The target was a HAD domain-containing protein from Polynucleobacter.

Target sequence: MASQPSKKLLFLDFDGVLHPTSAHGQGLLSKAPLLEAITDEDCRIILSTSWRFQYSLEELCAKLPEKVSIKVIGMTGAPYIGKHSRYYEIISYVSQLDCKPVQWRALDDAYWEFPVGCPELIRCNPNTGITEREISLLNGWLGTSSQVPAL

Starting nanobody, numbered sequentially along its chain: QVKLEESGGGLVQAGGSLRLSCAASERLSDRSIMAWFRQAPGAEREFVAVIGWRTGNTYYADSVKGRFTISRDNAKVTVYLQMNNLKREDTAVYFCAVLPFSSRFGAYSDFDYWGQGTQVTVSS

The predicted pose of the binder on its target:
Amino acid sequence: MASQPSKKLLFLDFDGVLHPTSAHGQGLLSKAPLLEAITDEDCRIILSTSWRFQYSLEELCAKLPEKVSIKVIGMTGAPYIGKHSRYYEIISYVSQLDCKPVQWRALDDAYWEFPVGCPELIRCNPNTGITEREISLLNGWLGTSSQVPAL
Amino acid sequence: QVKLEESGGGLVQAGGSLRLSCAASERLSDRSIMAWFRQAPGAEREFVAVIGWRTGNTYYADSVKGRFTISRDNAKVTVYLQMNNLKREDTAVYFCAVLPFSSRFGAYSDFDYWGQGTQVTVSS
């Protein structure tokens, strides 16, 4: 019976997450430095933002604090049209990974784009963006075993 | 209010090519996203391609990847869809749409503005 280390991925939205939806100009991405408090050096970030249609991955990484951007390994691809669209964009990315099994969480304010009660969703308040609350939830998850239980 | 006008549809033999155009009635913000959708008779509207207005970043549905190319001309406020190696399954009404930057890409209702559509018919 072999266990395999699972990869822990954070799917990261921008609007309503890294800034309130009301933010403009210099307020954009104002909450991104909070992500520097992620404690797991092996956690990797996938950008799951509509900004991917307007900016390259390199440009998006350049907008993030350096300690955050070094964790970014990609972004979600083609948009999914239909119910639970953000969830299926994430699932499509995960399904194409060579290294399985994968654990993941999403930081996202658009709870209606995920199945009701989706355990992987860390639901953000679009009026504030992320706070220390979401970082604590994320770090709590990251502190769990990375091993897939043997059956 | 942005109006979108598609053109370039028509009848084409399988294996042939068409180029669709979609002109916007007024300047688009740098954060705009333009997309092509299509709807075959009796089917749901489906995503074809999307382009970011400022950067030109593109994404395609798997069914058209490698055959279709979306592009834009910022000066003419126009997006194009070059369709090559057309198949009978590509027969549909093709719609152009604009999505504001901050909106979710999740439902057709997320798009602010739609064209009237242009018919593409691929014959044997």
């Amino acid at each position: 019976m072999a266990s395999q280390p699972s990869k822990k991925l954070l799917f990261l939205d921008f609007d309503g997450v890294l800034h309130p939806t009301s933010a403009h100009g210099q307020g954009l991405l104002s909450k991104a430095p909070l992500l520097e408090a992620i404690t797991d050096e092996d956690c990797r970030i996938i950008l799951s933002t509509s900004w991917r249609f307007q900016y390259s991955l390199e440009e998006l990484c350049a907008k993030l604090p350096e300690k955050v951007s070094i964790k970014v390994i990609g972004m979600t691809g083609a948009p999914y049209i239909g119910k639970h669209s953000r969830y299926y964009e994430i699932i499509s990315y995960v399904s194409q990974l060579d290294c399985k099994p994968v654990q993941w969480r999403a930081l996202d304010d658009a709870y209606w784009e995920f199945p009701v009660g989706c355990p992987e969703l860390i639901r953000c308040n679009p009026n504030t963006g992320i706070t220390e609350r979401e970082i604590s939830l994320l770090n709590g998850w990251l502190g769990t075993s990375s091993q897939v239980p043997a059956l | 209010q942005v109006k979108l006008e598609e053109s370039g549809g028509g009848l084409v033999q399988a294996g042939g090519s068409l180029r669709l155009s979609c002109a916007a009635s007024e300047r688009l913000s740098d954060r705009s996203i333009m997309a092509w959708f299509r709807q075959a008779p009796g089917a749901e509207r489906e995503f074809v391609a999307v382009i970011g207005w400022r950067t030109g970043n593109t994404y395609y549905a798997d069914s058209v990847k490698g055959r279709f190319t979306i592009s834009r001309d910022n000066a003419k406020v126009t997006v194009y869809l070059q369709m090559n190696n057309l198949k009978r399954e590509d027969t549909a009404v093709y719609f152009c749409a604009v999505l504001p930057f901050s909106s979710r890409f999740g439902a057709y209702s997320d798009f602010d503005y739609w064209g009237q559509g242009t018919q593409v018919t691929v014959s044997s």

Every structure and every effect on binding described here came from computation rather than experiment.

The first mutant was p.Asn57Asp/p.Phe101Ile/p.Phe105Arg. Asn57 in CDR2 had hydrogen-bonded to the target's backbone at Arg52 and Tyr55. In CDR3, Phe101 had no steady contact, while Phe105 lay against target Phe53 and Pro79. Predicted affinity was lower, and no reliable pose emerged. Putting a charge on that nonpolar patch may have been costly.

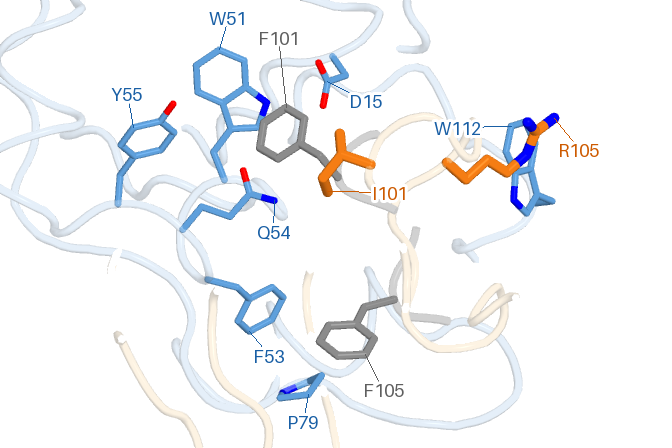
Mutations p.Phe105Arg and p.Phe101Ile laid onto the earlier pose near target Phe53 and Pro79, with old side chains gray, new ones orange and target residues blue. The close-ups each come from a single predicted structure, whose polar contacts are dashed; the description keeps to bonds found in a majority of the models.

In p.Gly52Thr/p.Phe105Leu/p.Tyr108Met, also made from the start, CDR2's Gly52 had shared a backbone hydrogen bond with target Phe53. Phe105 had covered target Phe53 and Pro79, and Tyr108 target Ile81. Predicted affinity fell, again without a dependable pose. Crowding at the glycine or the loss of aromatic surface could have been responsible.

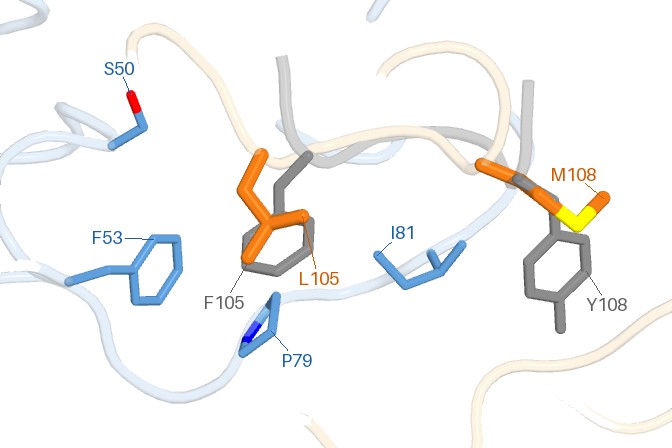
Mutations p.Phe105Leu and p.Tyr108Met near target Phe53, Pro79 and Ile81.

Next came p.Arg31Asn/p.Arg104His/p.Phe105Tyr. The backbone of CDR1's Arg31 had bonded to target Gln54, Arg104 had formed a salt bridge with target Asp109 and touched Glu113, and Phe105 had sat on the nonpolar patch. Predicted affinity was much higher, making this the best design so far. Asn31 kept the backbone bond, and His104 rested on target Trp112. Tyr105 retained the patch and added hydrogen bonds to target Arg52 and Glu89, a plausible benefit of its hydroxyl, although no mutation was tested alone.

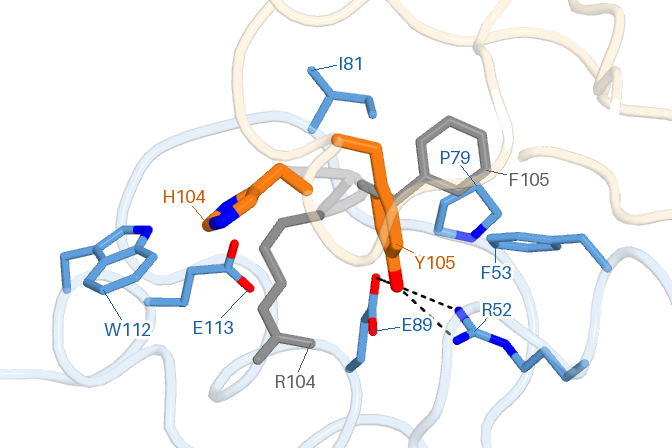
Mutations p.Phe105Tyr and p.Arg104His with target Arg52, Phe53, Pro79, Glu89 and Trp112.

On that new background, p.Ser102Arg/p.Ser103Thr/p.Phe111Tyr altered CDR3. Ser102's backbone had bonded to target Ser50, Ser103 had grazed target Asp15, Ser50 and Arg86, and Phe111 had brushed target Ile81. Predicted affinity dropped sharply. Arg102 kept the bond and Thr103 met target Asp15, but Tyr111 had no steady partner and Tyr108 left target Ile81. The contacts did not fully explain so large a loss.

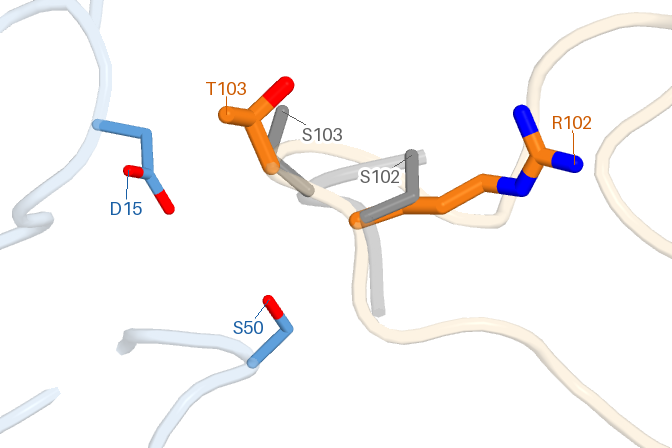
Mutations p.Ser102Arg and p.Ser103Thr beside target Asp15 and Ser50.

Mutant p.Asp30Glu/p.Ser32Asp/p.Val50Lys replaced two CDR1 residues, Asp30 with no steady contact and Ser32 just reaching target Gln54, along with CDR2's Val50, which had rested on target Phe53 and Pro79. The result was far lower predicted affinity and no trustworthy pose. Lysine would probably have been hard to bury against those nonpolar rings.

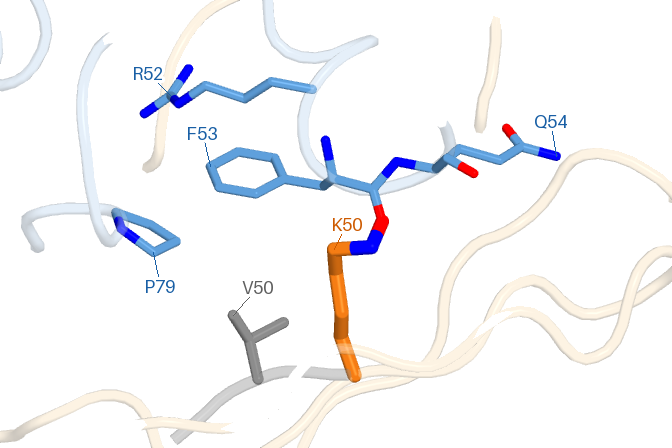
Mutation p.Val50Lys near target Phe53 and Pro79.

In p.Tyr59Phe/p.Pro100Leu/p.Ser109Asp, only CDR2's Tyr59 had been engaged, bonding to the backbone of target Arg52 and lying across Arg52, Phe53 and Gly77 to Pro79. Predicted affinity rose, and this became the best design so far. Phe59 kept most of the packing without the hydrogen bond, suggesting that the ring mattered more than the hydroxyl. Leu100 and the binder's Asp109 found no steady partners. Arg54 gained a backbone bond to target Gln54, but other contacts were lost, leaving the source of the gain unclear.

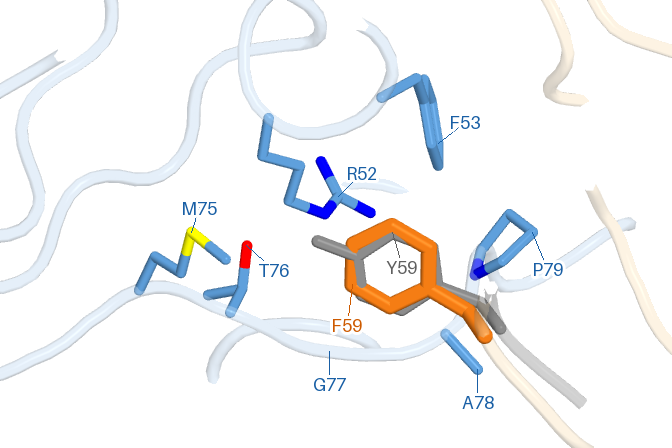
Mutation p.Tyr59Phe against target Arg52, Phe53, Gly77 and Ala78.

That design was the parent of p.Gly52Val/p.Phe59Tyr/p.Ala107Asp. Gly52 had skimmed target Phe53 and Gln54, Phe59 had covered target Arg52, Phe53, Gly77 and Ala78, and CDR3's Ala107 had just reached target Ile81. Predicted affinity was much lower, with no reliable pose. Since Tyr59 had been accommodated before, the likelier causes were bulk at 52 or charge at 107.

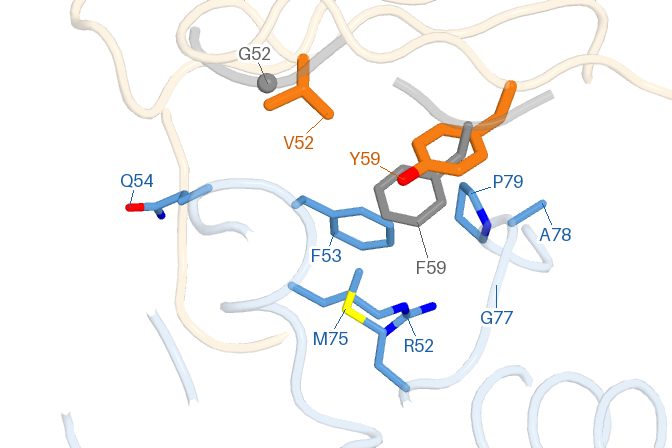
Mutations p.Phe59Tyr and p.Gly52Val near target Arg52, Phe53, Gln54 and Ala78.

With p.Asp30Gly/p.Asn31Lys/p.Tyr108Gly, the mutations fell on Asp30 and Asn31, whose backbones had bonded to target Gln54, and Tyr108, which had leaned on target Ile81. A large fall in predicted affinity followed. Gly30 and Lys31 only grazed target Gln54, Gly108 had no steady contact, and Ser32 and Arg54 lost their bonds to that glutamine. New bonds from Ser102 and Tyr105 apparently did not compensate, and the glycines may have loosened both loops.

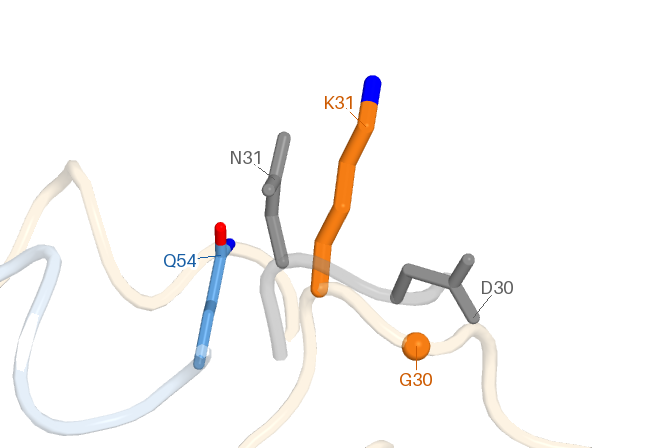
Mutations p.Asn31Lys and p.Asp30Gly beside target Gln54.

Mutant p.Ser102Val/p.Ala107Val/p.Tyr108His changed CDR3 alone. Ser102 had lightly touched target Ser50, Phe53 and Gln54, Ala107 had brushed target Ile81, and Tyr108 had packed against it. Predicted affinity was higher, and all three mutations were carried into the best design so far. Both valines met target Phe53, Val107 also reached Pro79, and His108 hydrogen-bonded to target Glu113. Ser103 gained a backbone bond to target Ser50, while Ile33 left target Phe53. Compact nonpolar side chains seemed to suit the patch, though their share of the gain was not isolated.

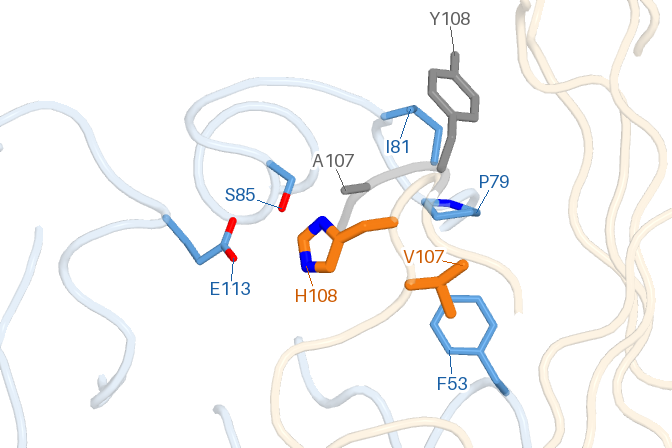
Mutations p.Ala107Val and p.Tyr108His with target Phe53, Pro79, Ile81 and Glu113, the old binder laid onto the new pose.

From there came p.Arg54Ile/p.Tyr105Trp/p.Asp109Ala. CDR2's Arg54 had bonded to the backbone of target Gln54, packed on Tyr55 and formed a salt bridge with Glu59. Tyr105 by then lay on target Ala110 and Trp112, and the binder's Asp109 on target Ile81. Predicted affinity declined. Trp105 kept the packing and added bonds to target Arg86 and Asp109, but Ile54 lost steady contact and Ala109 scarcely reached target Ile81. Those losses probably outweighed the gains.

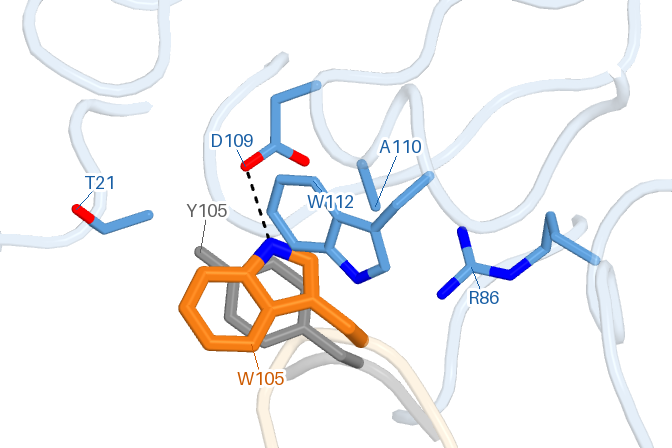
Mutation p.Tyr105Trp among target Arg86, Asp109, Ala110 and Trp112.

In p.Thr55His/p.Tyr105Phe/p.Asp109Trp, CDR2's Thr55 had grazed target Gln54 and Glu59, Tyr105 had rested on target Ala110 and Trp112, and the binder's Asp109 on target Ile81. This mutant had lower predicted affinity. His55 touched target Ser56, and Phe105 moved to target Asp15 and Thr21. Trp109 covered target Phe53, Pro79 and Ile81 and bonded to Glu89, but Val107 and His108 lost their contacts, suggesting that the large ring displaced its neighbours.

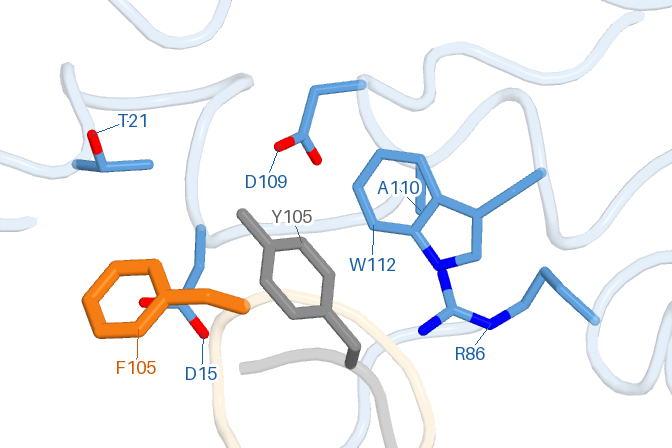
Mutation p.Tyr105Phe with target Asp15, Thr21, Ala110 and Trp112.

Mutant p.Asn31His/p.Gly52Asn/p.Ser103Asp replaced Asn31, which had bonded to target Gln54, Gly52, which had skimmed target Phe53, and Ser103, whose backbone had bonded to target Ser50. Predicted affinity fell steeply, and no pose could be trusted. Asn52 may have lacked room, and Asp103 may have been repelled by target Asp15.

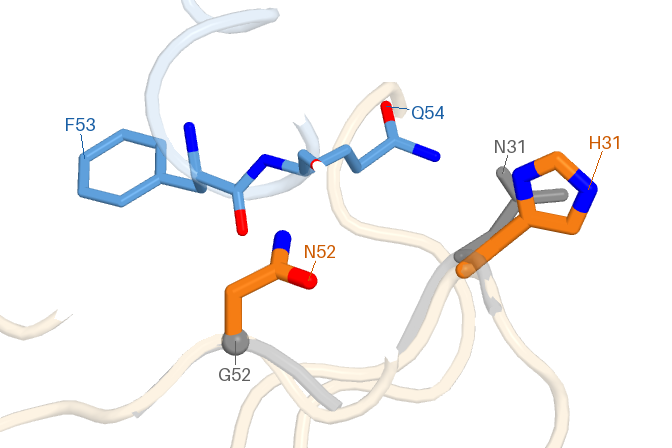
Mutations p.Gly52Asn and p.Asn31His laid onto the earlier pose beside target Phe53 and Gln54.

In CDR2, p.Arg54Asn/p.Thr55Ser/p.Phe59Asp changed the arginine paired with target Glu59, the lightly engaged threonine, and the ring spanning target Arg52, Phe53, Met75, Gly77 and Ala78. Predicted affinity was far lower. Asn54 kept the bond to target Gln54, and Ser55 and Asp59 made new bonds to the target's backbone. However, the salt bridge was gone and Asp59 touched only target Gly77 and Ala78, so hydrogen bonds seemed a poor substitute for charge pairing and aromatic packing.

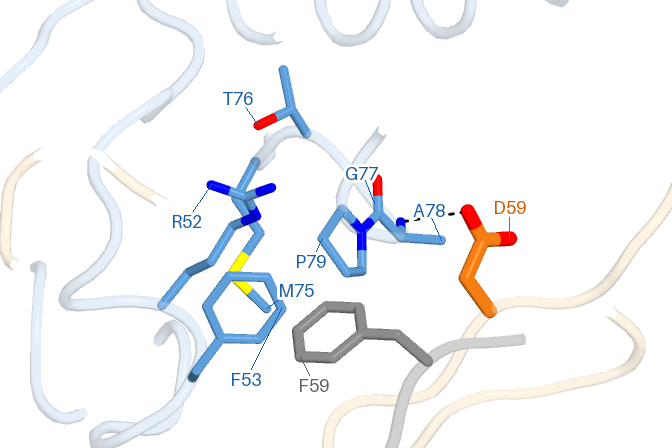
Mutation p.Phe59Asp near target Arg52, Phe53, Met75, Gly77 and Ala78.

For p.Gly52Ala/p.Arg54Leu/p.His104Asp, Gly52 had lain close to target Phe53, Arg54 had engaged target Gln54, Tyr55 and Glu59, and His104 had bonded to target Asp15 and, through its backbone, Ser50. Predicted affinity decreased greatly. Ala52 packed against target Phe53, but Leu54 had no steady partner and Asp104 sat beside target Asp15. Repulsion between the carboxylates probably compounded the loss of the salt bridge.

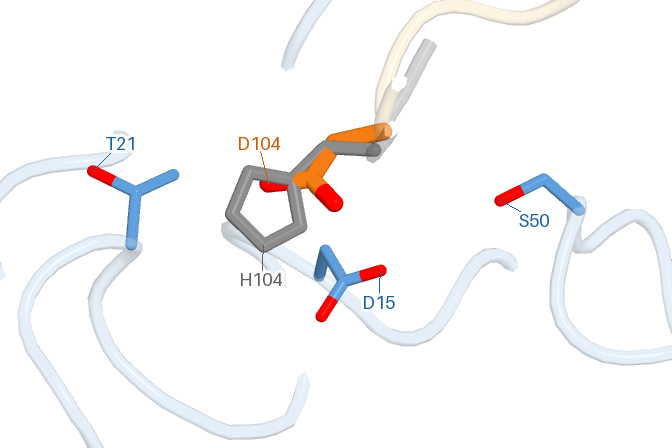
Mutation p.His104Asp beside target Asp15, Thr21 and Ser50.

Mutant p.Arg54Leu/p.His104Tyr/p.Val107Tyr changed the same arginine and histidine, together with Val107, which had sat on target Phe53 and Pro79. Predicted affinity was much lower. The pose shifted, with Leu54 against target Gln54 and Tyr55, Tyr104 lacking steady contact and Tyr107 on target Trp112. Ser103 and Tyr105 lost their contacts, perhaps because the larger rings did not fit the earlier arrangement.

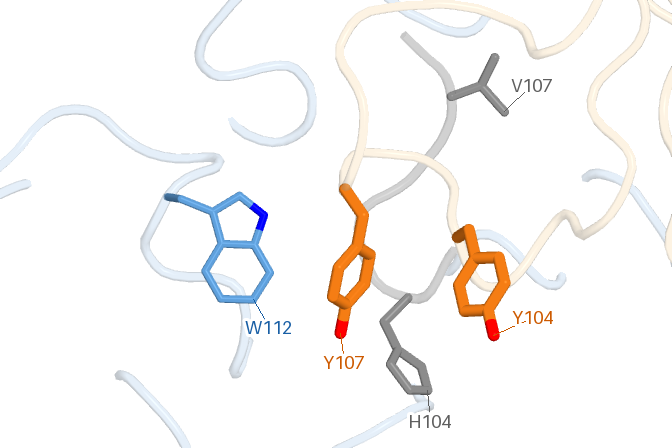
Mutations p.Val107Tyr and p.His104Tyr with target Trp112, the old binder laid onto the new pose.

In p.Asp30Phe/p.Arg54Leu/p.Ser103Glu, Asp30 had brushed target Gln54, Arg54 had bridged to target Glu59, and Ser103's backbone had bonded to target Ser50. Predicted affinity dropped a long way. In a shifted pose, Phe30 and Leu54 only grazed target Gln54, and Glu103 hardly reached target Asp15 and Ser50. His104 and Tyr105 lost packing too. Removing the salt bridge while bringing an acid near target Asp15 was a plausible cause.

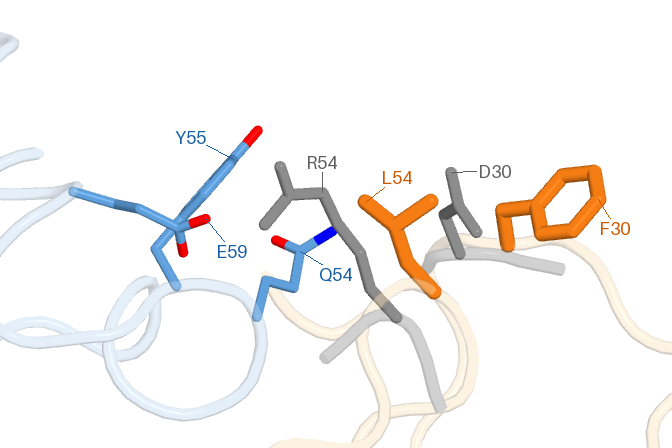
Mutations p.Arg54Leu and p.Asp30Phe near target Gln54, Tyr55 and Glu59.

The best design overall therefore combined p.Arg31Asn/p.Tyr59Phe/p.Pro100Leu/p.Ser102Val/p.Arg104His/p.Phe105Tyr/p.Ala107Val/p.Tyr108His/p.Ser109Asp. Its interface was modelled with confidence, and its predicted affinity was far higher than at the start.

Final sequence: QVKLEESGGGLVQAGGSLRLSCAASERLSDNSIMAWFRQAPGAEREFVAVIGWRTGNTFYADSVKGRFTISRDNAKVTVYLQMNNLKREDTAVYFCAVLLFVSHYGVHDDFDYWGQGTQVTVSS

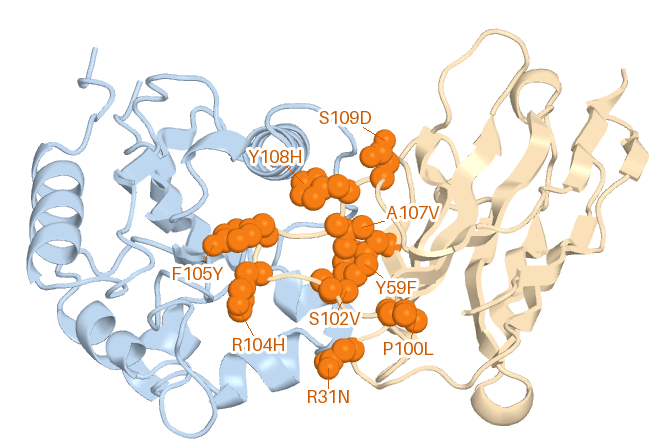
The final complex, with the target pale blue, the binder pale orange and side chains that differ from the start as orange spheres.

The predictions favored nonpolar cover for the target's Phe53, Pro79 and Ile81 region, supplied by an aromatic ring at binder position 59, compact valines at 102 and 107, and framework Phe37 and Phe47, with the binder's Asp109 also against Ile81. Around that core they favored polar partners: Asn31 for target Gln54, Asn57 for the backbone of target Arg52, Arg54 for target Glu59, and histidines at 104 and 108 for target Asp15 and Glu113. A small serine at 103 bonded through its backbone to target Ser50, and tyrosine at 105 covered target Ala110 and Trp112.

Because mutations always came in groups, the warnings were inferences as well. The predictions disfavored any side chain at Gly52, replacing Arg54, acids at 103 or 104 near target Asp15, charges at 50, 59 or 107 on the nonpolar patch, and large rings at 107 or 109 that could displace neighbouring CDR3 contacts.